# Side-chain requirements of an antibody interface with SH3 domain-binding glutamic acid-rich-like protein 3

The starting design is an antibody Fv that sits against a mostly helical surface of SH3 domain-binding glutamic acid-rich-like protein 3 from Clupeocephala.

Target sequence: MGIKLYYTTVTASRTVKSQQAEVMRILDSKSIKYELIDISVGGELRDEMRSKAGDPTAVPPQLFNEDQYCGNYEMFSEAVEADEVEQFLKLA

Starting design: VH: QVQLVQSGAEVKKPGASVKVSCKAFGYTFTKYKIHWVRQAPGQGLEWVGWINPKSGKTNYAQKFQGRVTMTRDTSISTAYMELSRLRSDDTAVYYCARLEPTSYSLDIWGQGTMVTVSS VL: DIQMTQSPSSVSASVGDRVTIACRASESIVYMLNWYQQRPGKAPQLLIYAANDLESGVPSRFSGSGSGTDFTLTINSLQPEDFATYYCQQDRTSNFTFGGGTKLEIK

Co-folded model of the target and the binder:
Amino acid sequence: MGIKLYYTTVTASRTVKSQQAEVMRILDSKSIKYELIDISVGGELRDEMRSKAGDPTAVPPQLFNEDQYCGNYEMFSEAVEADEVEQFLKLA
Amino acid sequence: QVQLVQSGAEVKKPGASVKVSCKAFGYTFTKYKIHWVRQAPGQGLEWVGWINPKSGKTNYAQKFQGRVTMTRDTSISTAYMELSRLRSDDTAVYYCARLEPTSYSLDIWGQGTMVTVSS
Amino acid sequence: DIQMTQSPSSVSASVGDRVTIACRASESIVYMLNWYQQRPGKAPQLLIYAANDLESGVPSRFSGSGSGTDFTLTINSLQPEDFATYYCQQDRTSNFTFGGGTKLEIK
């Protein structure tokens, strides 16, 4: 249990693919362990992501610490720029 | 025109060193990592490492740790790869290639530099 | 390091044929896979990045597919200029690795 990244391998969006890959590279570079959850495997995982985020229109990537919502790509990117990724992920 | 132009072919004896240059044209040199990839005759591609031209930070394949040094001179938009203690199995074409950061792929390659190591 | 295995190592085909080349990673690379073409005596050229996105200027007869560990490059209606060696390469880790290559020869 820990950091969860909801993502999708089935998308036509080059932007979504680039954003998801960037999140993974940054988490890896900071040695932050995380679980990958591919919502393309089934609709229940997408519904779970949206329910936990409190946003019925949420799209990947979405970050959680266990069941606590941390944010989407834009919020993650802002945390990276502020050097506050651990705080964003509720790890500090 | 975006391109990478490499230095000419080299013939070396075992135990020597070689330094290959890679000059960038047509783009902002410091915005793209430079990777080095080699190819022995009749063989596949082998990744050697990369340098970040802005910071000078490097990352080398384990096989080359201790024998390879990658440097750059940003004033002339040029990257270098030096390989020391050469042996015959270092005979290869050495390519530089730039990493495009959005696609995370090697989108522009130099023409290659043949390095031959023979007694 | 992540091992990349290509199959077949070589294939003979005729102009107009459809060819499929496989690439397998030793562990999941998600979709972080690039394909390169190398014509004899030339430097490699990028064809496809992120498993299935065509580089600008690459003909639509090339396509990529797959995710996780199993990936495929498909060439529809081979042209004379497609006879070359093809390499897959993973960028999931900072240490890039290439497949062993697949040589496509004229029958």
């Amino acid at each position: 249990m820990g950091i969860k990244l909801y993502y999708t391998t089935v998308t036509a969006s080059r932007t979504v693919k680039s954003q998801q890959a960037e999140v993974m590279r940054i988490l890896d570079s900071k040695s932050i362990k995380y679980e990958l959850i591919d919502i393309s495997v089934g609709g229940e995982l997408r519904d779970e992501m949206r329910s936990k985020a409190g946003d019925p229109t949420a799209v990947p990537p979405q970050l959680f610490n266990e069941d606590q919502y941390c944010g989407n790509y834009e919020m993650f990117s802002e945390a990276v720029e502020a050097d506050e990724v651990e705080q964003f992920l509720k790890l500090a | 025109q975006v391109q990478l132009v490499q230095s000419g072919a080299e013939v070396k004896k075992p135990g020597a060193s070689v330094k290959v240059s890679c000059k960038a044209f047509g783009y902002t040199f410091t915005k793209y990592k430079i990777h080095w990839v080699r190819q022995a005759p009749g063989q596949g591609l082998e990744w050697v490492g990369w340098i970040n031209p802005k910071s000078g930070k490097t990352n080398y394949a384990q096989k080359f740790q201790g024998r390879v040094t990658m440097t750059r001179d940003t004033s002339i938009s040029t990257a270098y790869m030096e390989l020391s203690r050469l042996r015959s199995d270092d005979t290869a074409v050495y390519y530089c290639a730039r990493l495009e950061p959005t696609s995370y792929s090697l989108d522009i390659w130099g023409q290659g530099t043949m390095v031959t190591v023979s007694s | 390091d992540i091992q990349m295995t290509q199959s077949p190592s070589s294939v003979s085909a005729s102009v107009g044929d459809r060819v499929t080349i496989a690439c397998r990673a030793s562990e999941s690379i998600v979709y972080m896979l690039n394909w390169y073409q190398q014509r004899p005596g030339k430097a490699p050229q990028l064809l496809i990045y992120a498993a299935n996105d065509l580089e600008s200027g690459v003909p639509s007869r090339f396509s990529g597919s797959g995710s996780g560990t199993d990936f495929t490059l498909t060439i529809n209606s081979l042209q004379p200029e497609d006879f070359a060696t093809y390499y897959c390469q993973q960028d999931r880790t900072s240490n890039f690795t290439f497949g062993g290559g697949t040589k496509l020869e004229i029958k």

Binder residues are marked HC (heavy chain) or LC (light chain), and unmarked numbered residues belong to the target. Numbering is sequential along each chain and follows no antibody convention. All structures and effects are computed, and none has been confirmed by experiment.

The light chain supplies most of the starting interface. In CDR-L1, LC Val30 rests against Tyr7 and Met24, LC Tyr31 meets Thr9, Lys17 and Gln20, and LC Met32 covers Ala21 and Met24. CDR-L2 engages the basic residues Arg14 and Lys17, while LC Arg92 in CDR-L3 pairs with Asp28 and hydrogen-bonds to Tyr34. From CDR-H3, HC Tyr104 lies against Arg25. Each mutant is compared with the reference, the best design so far, which is initially this Fv.

## 1. LC Tyr31Phe

LC Tyr31 lies against Thr9 and Lys17 and hydrogen-bonds to Gln20 and the Lys17 backbone. Replacing it with phenylalanine is predicted to weaken binding greatly. The mutant cannot be placed confidently on the target. Since only the hydroxyl is removed, its hydrogen bonding probably helps to anchor the loop.

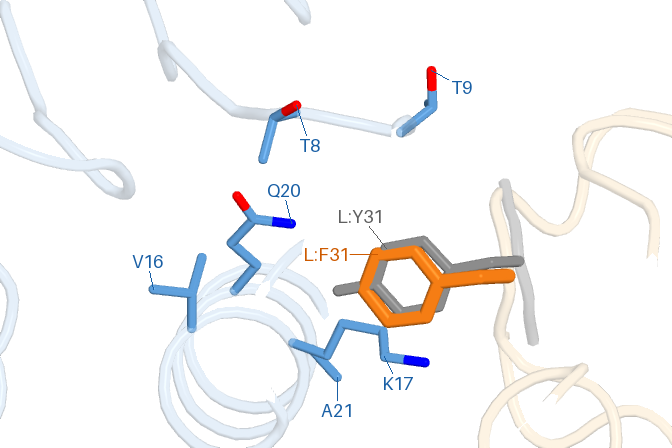
LC Tyr31Phe, with the old side chain in gray, the new one in orange, and target residues including Thr9, Lys17 and Gln20 in blue. In every panel, a dashed line is a polar contact in that particular model; the text follows the consensus of the predictions, so the two can differ.

## 2. HC Tyr104Leu

Leucine replaces the CDR-H3 tyrosine that rests on Arg25. The edit is predicted to weaken binding sharply, and no reliable arrangement of the complex emerges. A flat aromatic ring may suit the arginine's planar, charged group in a way that a branched aliphatic chain cannot.

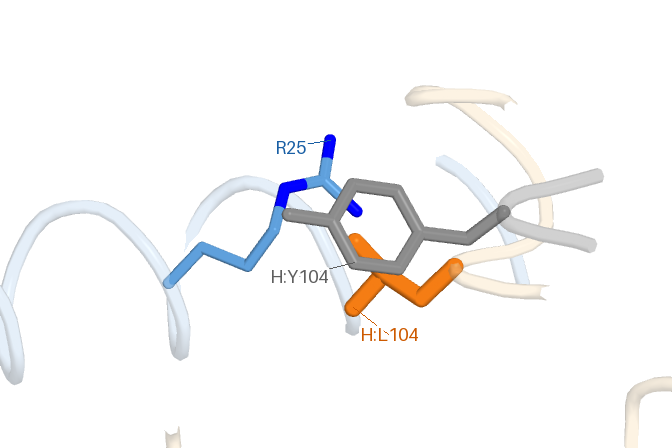
HC Tyr104Leu beside Arg25.

## 3. LC Tyr31Glu

Glutamate takes the place of the tyrosine contacting Thr9, Lys17 and Gln20. Binding is predicted to weaken greatly. The model is too uncertain to assign new contacts, but a negative charge near Lys17 apparently cannot substitute for the ring and its hydroxyl.

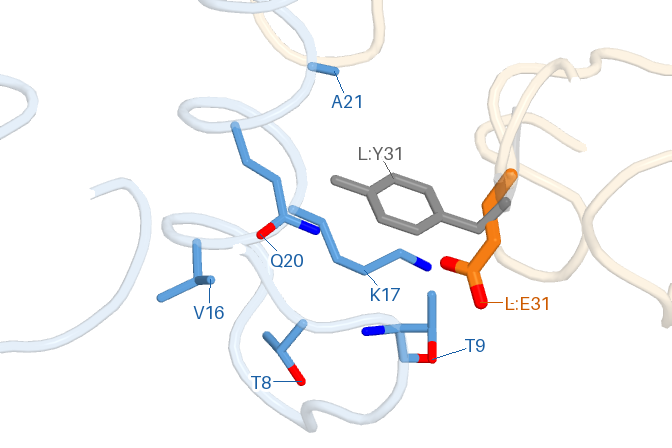
LC Tyr31Glu with Thr9, Lys17, Gln20 and their neighbours.

## 4. LC Tyr31Asp

The same tyrosine, with its hydrogen bonds to Gln20 and the Lys17 backbone, becomes aspartate. This is predicted to weaken binding severely, leaving the Fv without a dependable placement. Aspartate is probably too short, and its carboxylate cannot donate a hydrogen bond.

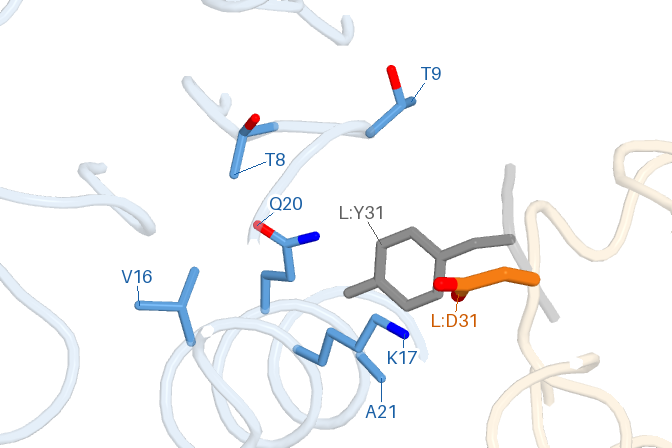
LC Tyr31Asp near Thr9, Lys17 and Gln20.

## 5. LC Tyr31Asn

Asparagine puts a neutral amide where tyrosine reaches Thr9, Lys17 and Gln20. Predicted binding is much weaker, and the geometry of the complex is unresolved. Hydrogen-bonding ability alone seems insufficient without the reach and surface of the ring.

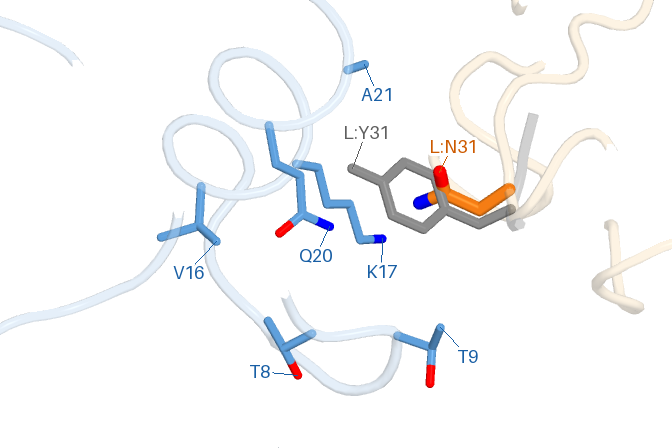
LC Tyr31Asn among target residues including Lys17, Gln20 and Ala21.

## 6. HC Thr102Tyr

Tyrosine replaces a CDR-H3 threonine that only grazes Ser18. The edit is predicted to strengthen binding, and this mutant becomes the reference. HC Tyr102 lies across Arg14, Thr15 and Ser18, hydrogen-bonding to the side chain and backbone of Thr15, while its own backbone bonds to Ser18. The longer residue probably reaches helix surface that threonine leaves uncovered.

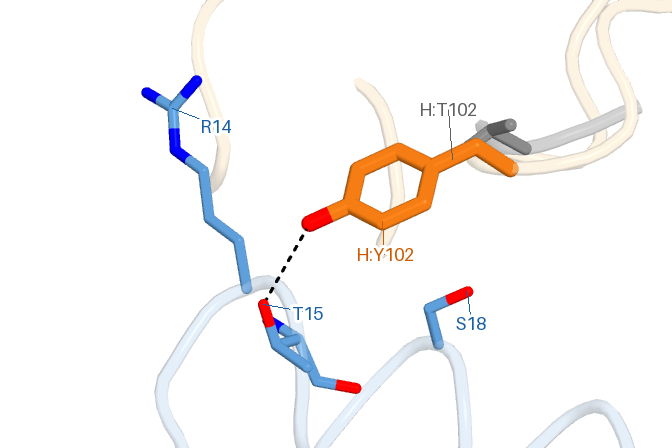
HC Thr102Tyr with Arg14, Thr15 and Ser18.

## 7. LC Tyr31Phe + LC Asp91Ser

In the new reference, LC Tyr31 contacts Lys17 and Gln20, and LC Asp91 in CDR-L3 forms a salt bridge with Arg25. Together, the edits are predicted to weaken binding. Phenylalanine touches Lys17 and Ala21 without hydrogen bonding, serine makes no lasting contact, and HC Tyr102 loses its bond to the Thr15 side chain. The missing hydroxyl is a plausible cause given mutant 1, although the edits' effects cannot be separated here.

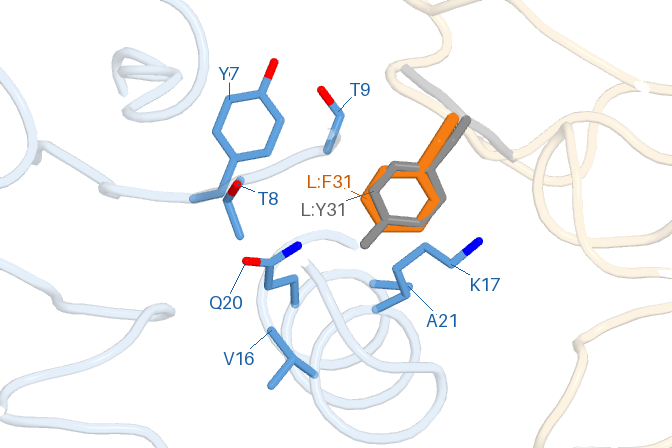
The LC Tyr31Phe edit of mutant 7 near Tyr7, Lys17, Gln20 and Ala21.

## 8. LC Tyr31Phe + LC Asp53Glu

This mutant removes the hydroxyl from the tyrosine bonded to Lys17 and Gln20, and lengthens the CDR-L2 aspartate that forms salt bridges with Arg14 and Lys17. The pair is predicted to weaken binding greatly. No trustworthy complex results, as with LC Tyr31Phe alone, so little can be inferred about the glutamate.

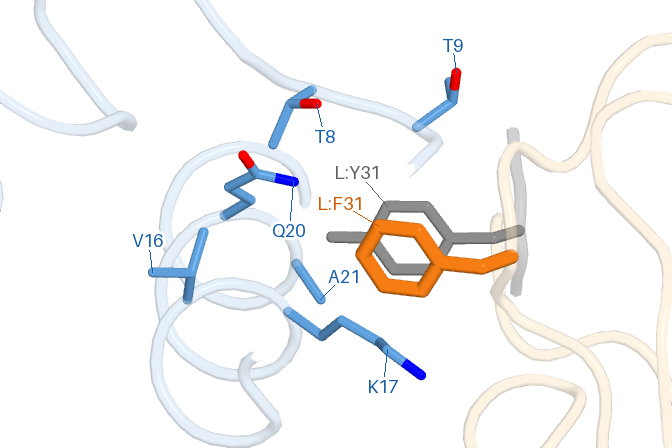
The LC Tyr31Phe edit of mutant 8 near Thr9, Lys17 and Gln20.

## 9. LC Ala50Trp

LC Ala50 in CDR-L2 hydrogen-bonds to Lys17 through its backbone. Tryptophan here is predicted to weaken binding. It keeps that bond and presses against Arg14, Lys17 and Ser18, and LC Ser67 gains contact with Thr9. However, HC Tyr102 loses its hydrogen bonds to Thr15 and Ser18, which suggests that the large rings compete for the same stretch of helix.

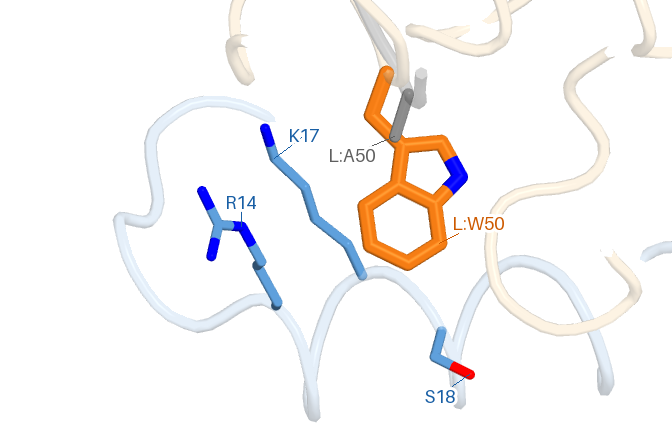
LC Ala50Trp with Arg14, Lys17 and Ser18.

## 10. HC Tyr102Pro

Proline replaces the tyrosine spanning Arg14, Thr15 and Ser18. Binding is predicted to weaken. Only the backbone hydrogen bond to Ser18 survives, implying that the tyrosine's advantage comes from its side chain.

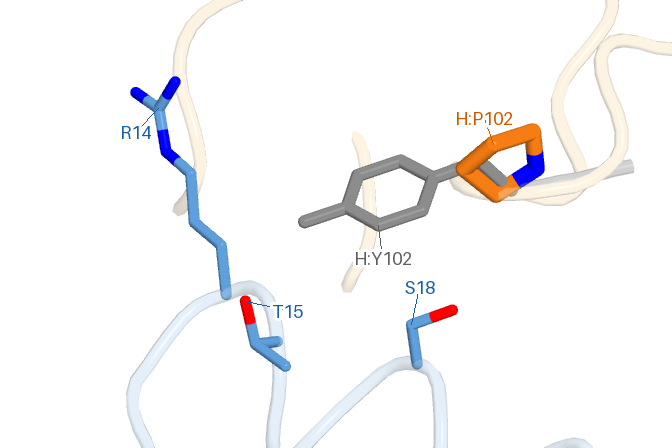
HC Tyr102Pro beside Arg14, Thr15 and Ser18.

## 11. HC Tyr104Leu

The tyrosine resting on Arg25 again becomes leucine, now with HC Tyr102 present. The substitution is predicted to weaken binding sharply, and the Fv finds no convincing position. The added contacts nearby apparently cannot compensate for losing this ring.

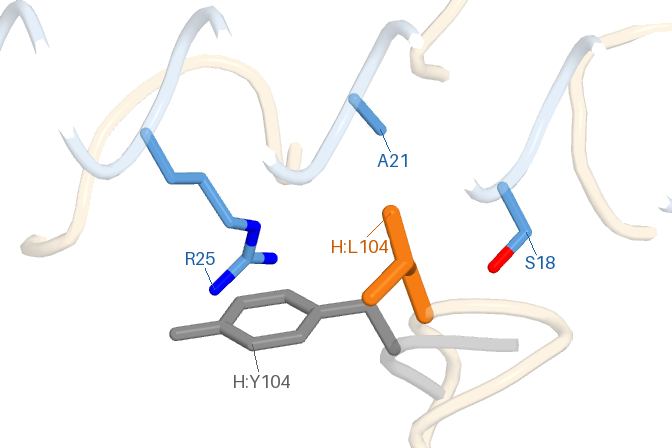
HC Tyr104Leu with Ser18, Ala21 and Arg25.

## 12. LC Tyr31Asp

Aspartate replaces the tyrosine bonded to Lys17 and Gln20, this time alongside HC Tyr102. A large weakening of binding is predicted, with no reliable model of the contacts. The need for the CDR-L1 ring and hydroxyl seems to persist in the broader interface.

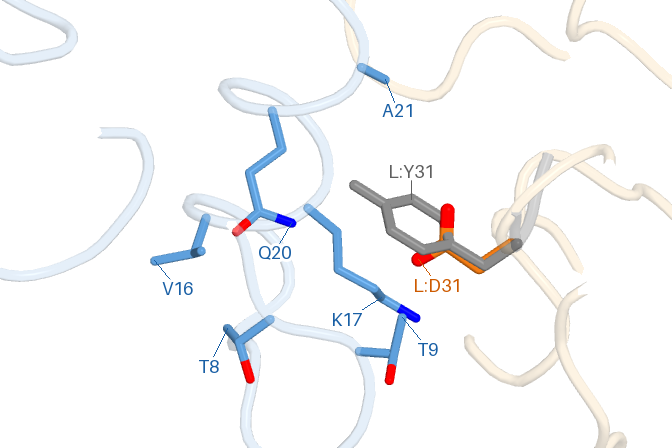
LC Tyr31Asp laid onto the earlier design's pose, near Thr9, Lys17 and Gln20.

## 13. HC Pro53Ala + LC Asp91Trp

HC Pro53 in CDR-H2 has no consistent target contact, whereas LC Asp91 pairs with Arg25. The combined edits are predicted to strengthen binding, and both pass into the reference. The alanine also stays clear of the target, while the tryptophan gives up the salt bridge and settles against Ala21. Covering this small nonpolar side chain may be worth more than the charge pair, but neither edit is tested alone, and an indirect effect of removing proline remains possible.

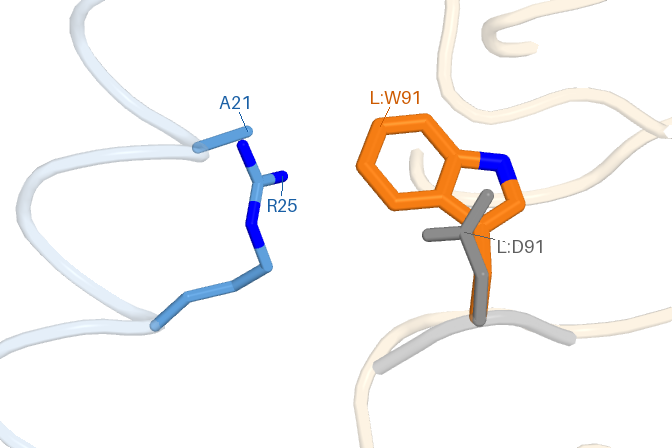
LC Asp91Trp with Ala21 and Arg25.

## 14. HC Thr30Leu

Leucine replaces a CDR-H1 threonine that makes no sustained contact with the target. Predicted binding is essentially unchanged, so the reference keeps threonine. Leucine likewise finds no partner, probably because the position is too far from the interface.

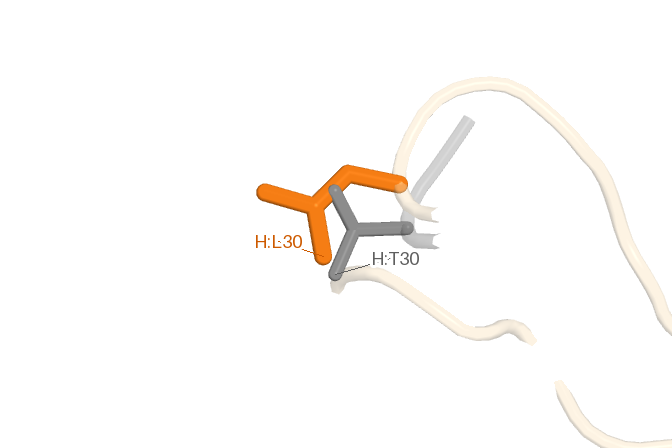
HC Thr30Leu, with no target residue close enough to draw.

## 15. LC Tyr49Asn

The framework residue LC Tyr49 lies against Arg14 and hydrogen-bonds to it. Shortening it to asparagine is predicted to strengthen binding, and the mutant becomes the reference. Asparagine makes no stable target contact, and packing is also lost between HC Tyr102 and Arg14 and between LC Ala50 and Lys17. These contacts do not explain the gain.

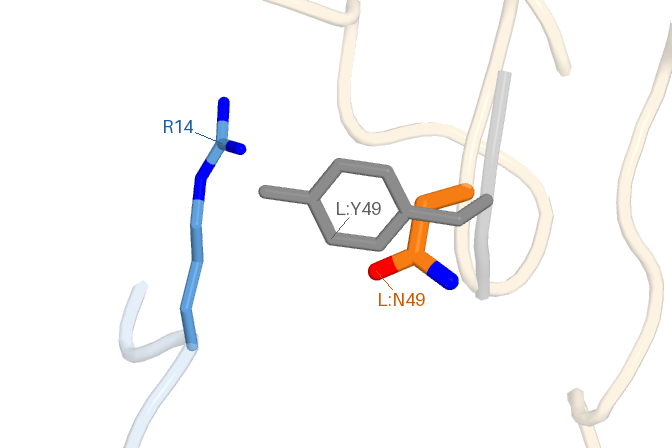
LC Tyr49Asn beside Arg14.

## The final design and the target's preferences

The best design overall is mutant 15, which carries HC Pro53Ala + HC Thr102Tyr + LC Tyr49Asn + LC Asp91Trp. Its interface is modelled with confidence, and its predicted binding is much stronger than that of the starting Fv.

Final design: VH: QVQLVQSGAEVKKPGASVKVSCKAFGYTFTKYKIHWVRQAPGQGLEWVGWINAKSGKTNYAQKFQGRVTMTRDTSISTAYMELSRLRSDDTAVYYCARLEPYSYSLDIWGQGTMVTVSS VL: DIQMTQSPSSVSASVGDRVTIACRASESIVYMLNWYQQRPGKAPQLLINAANDLESGVPSRFSGSGSGTDFTLTINSLQPEDFATYYCQQWRTSNFTFGGGTKLEIK

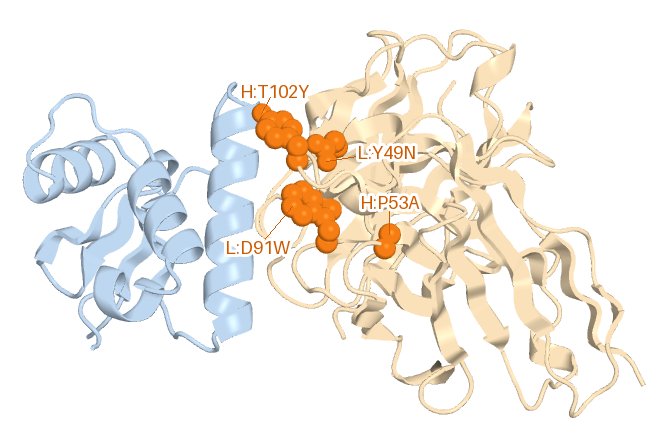
The final complex, with the target in pale blue, the binder in pale orange, and side chains that differ from the start as orange spheres.

The predictions favor aromatic side chains at particular points along the target helix. Tyrosine is preferred to every alternative tried at LC 31, where it bonds to Lys17 and Gln20, at HC 104, against Arg25, and at HC 102, where it engages Thr15 and Ser18. Tryptophan at LC 91, over Ala21, is favored in combination with alanine at HC 53, and asparagine is preferred to tyrosine at LC 49.

Around these positions, the modelled interface retains nonpolar LC Val30 and LC Met32 against Met24, polar LC Asn52 and acidic LC Asp53 at Lys17, and basic LC Arg92 at Asp28, although no mutant isolates their contributions. The predictions argue against removing the hydroxyl or ring of LC Tyr31, placing leucine at HC 104 or proline at HC 102, and introducing tryptophan at LC 50, where added contact appears to cost neighbouring hydrogen bonds.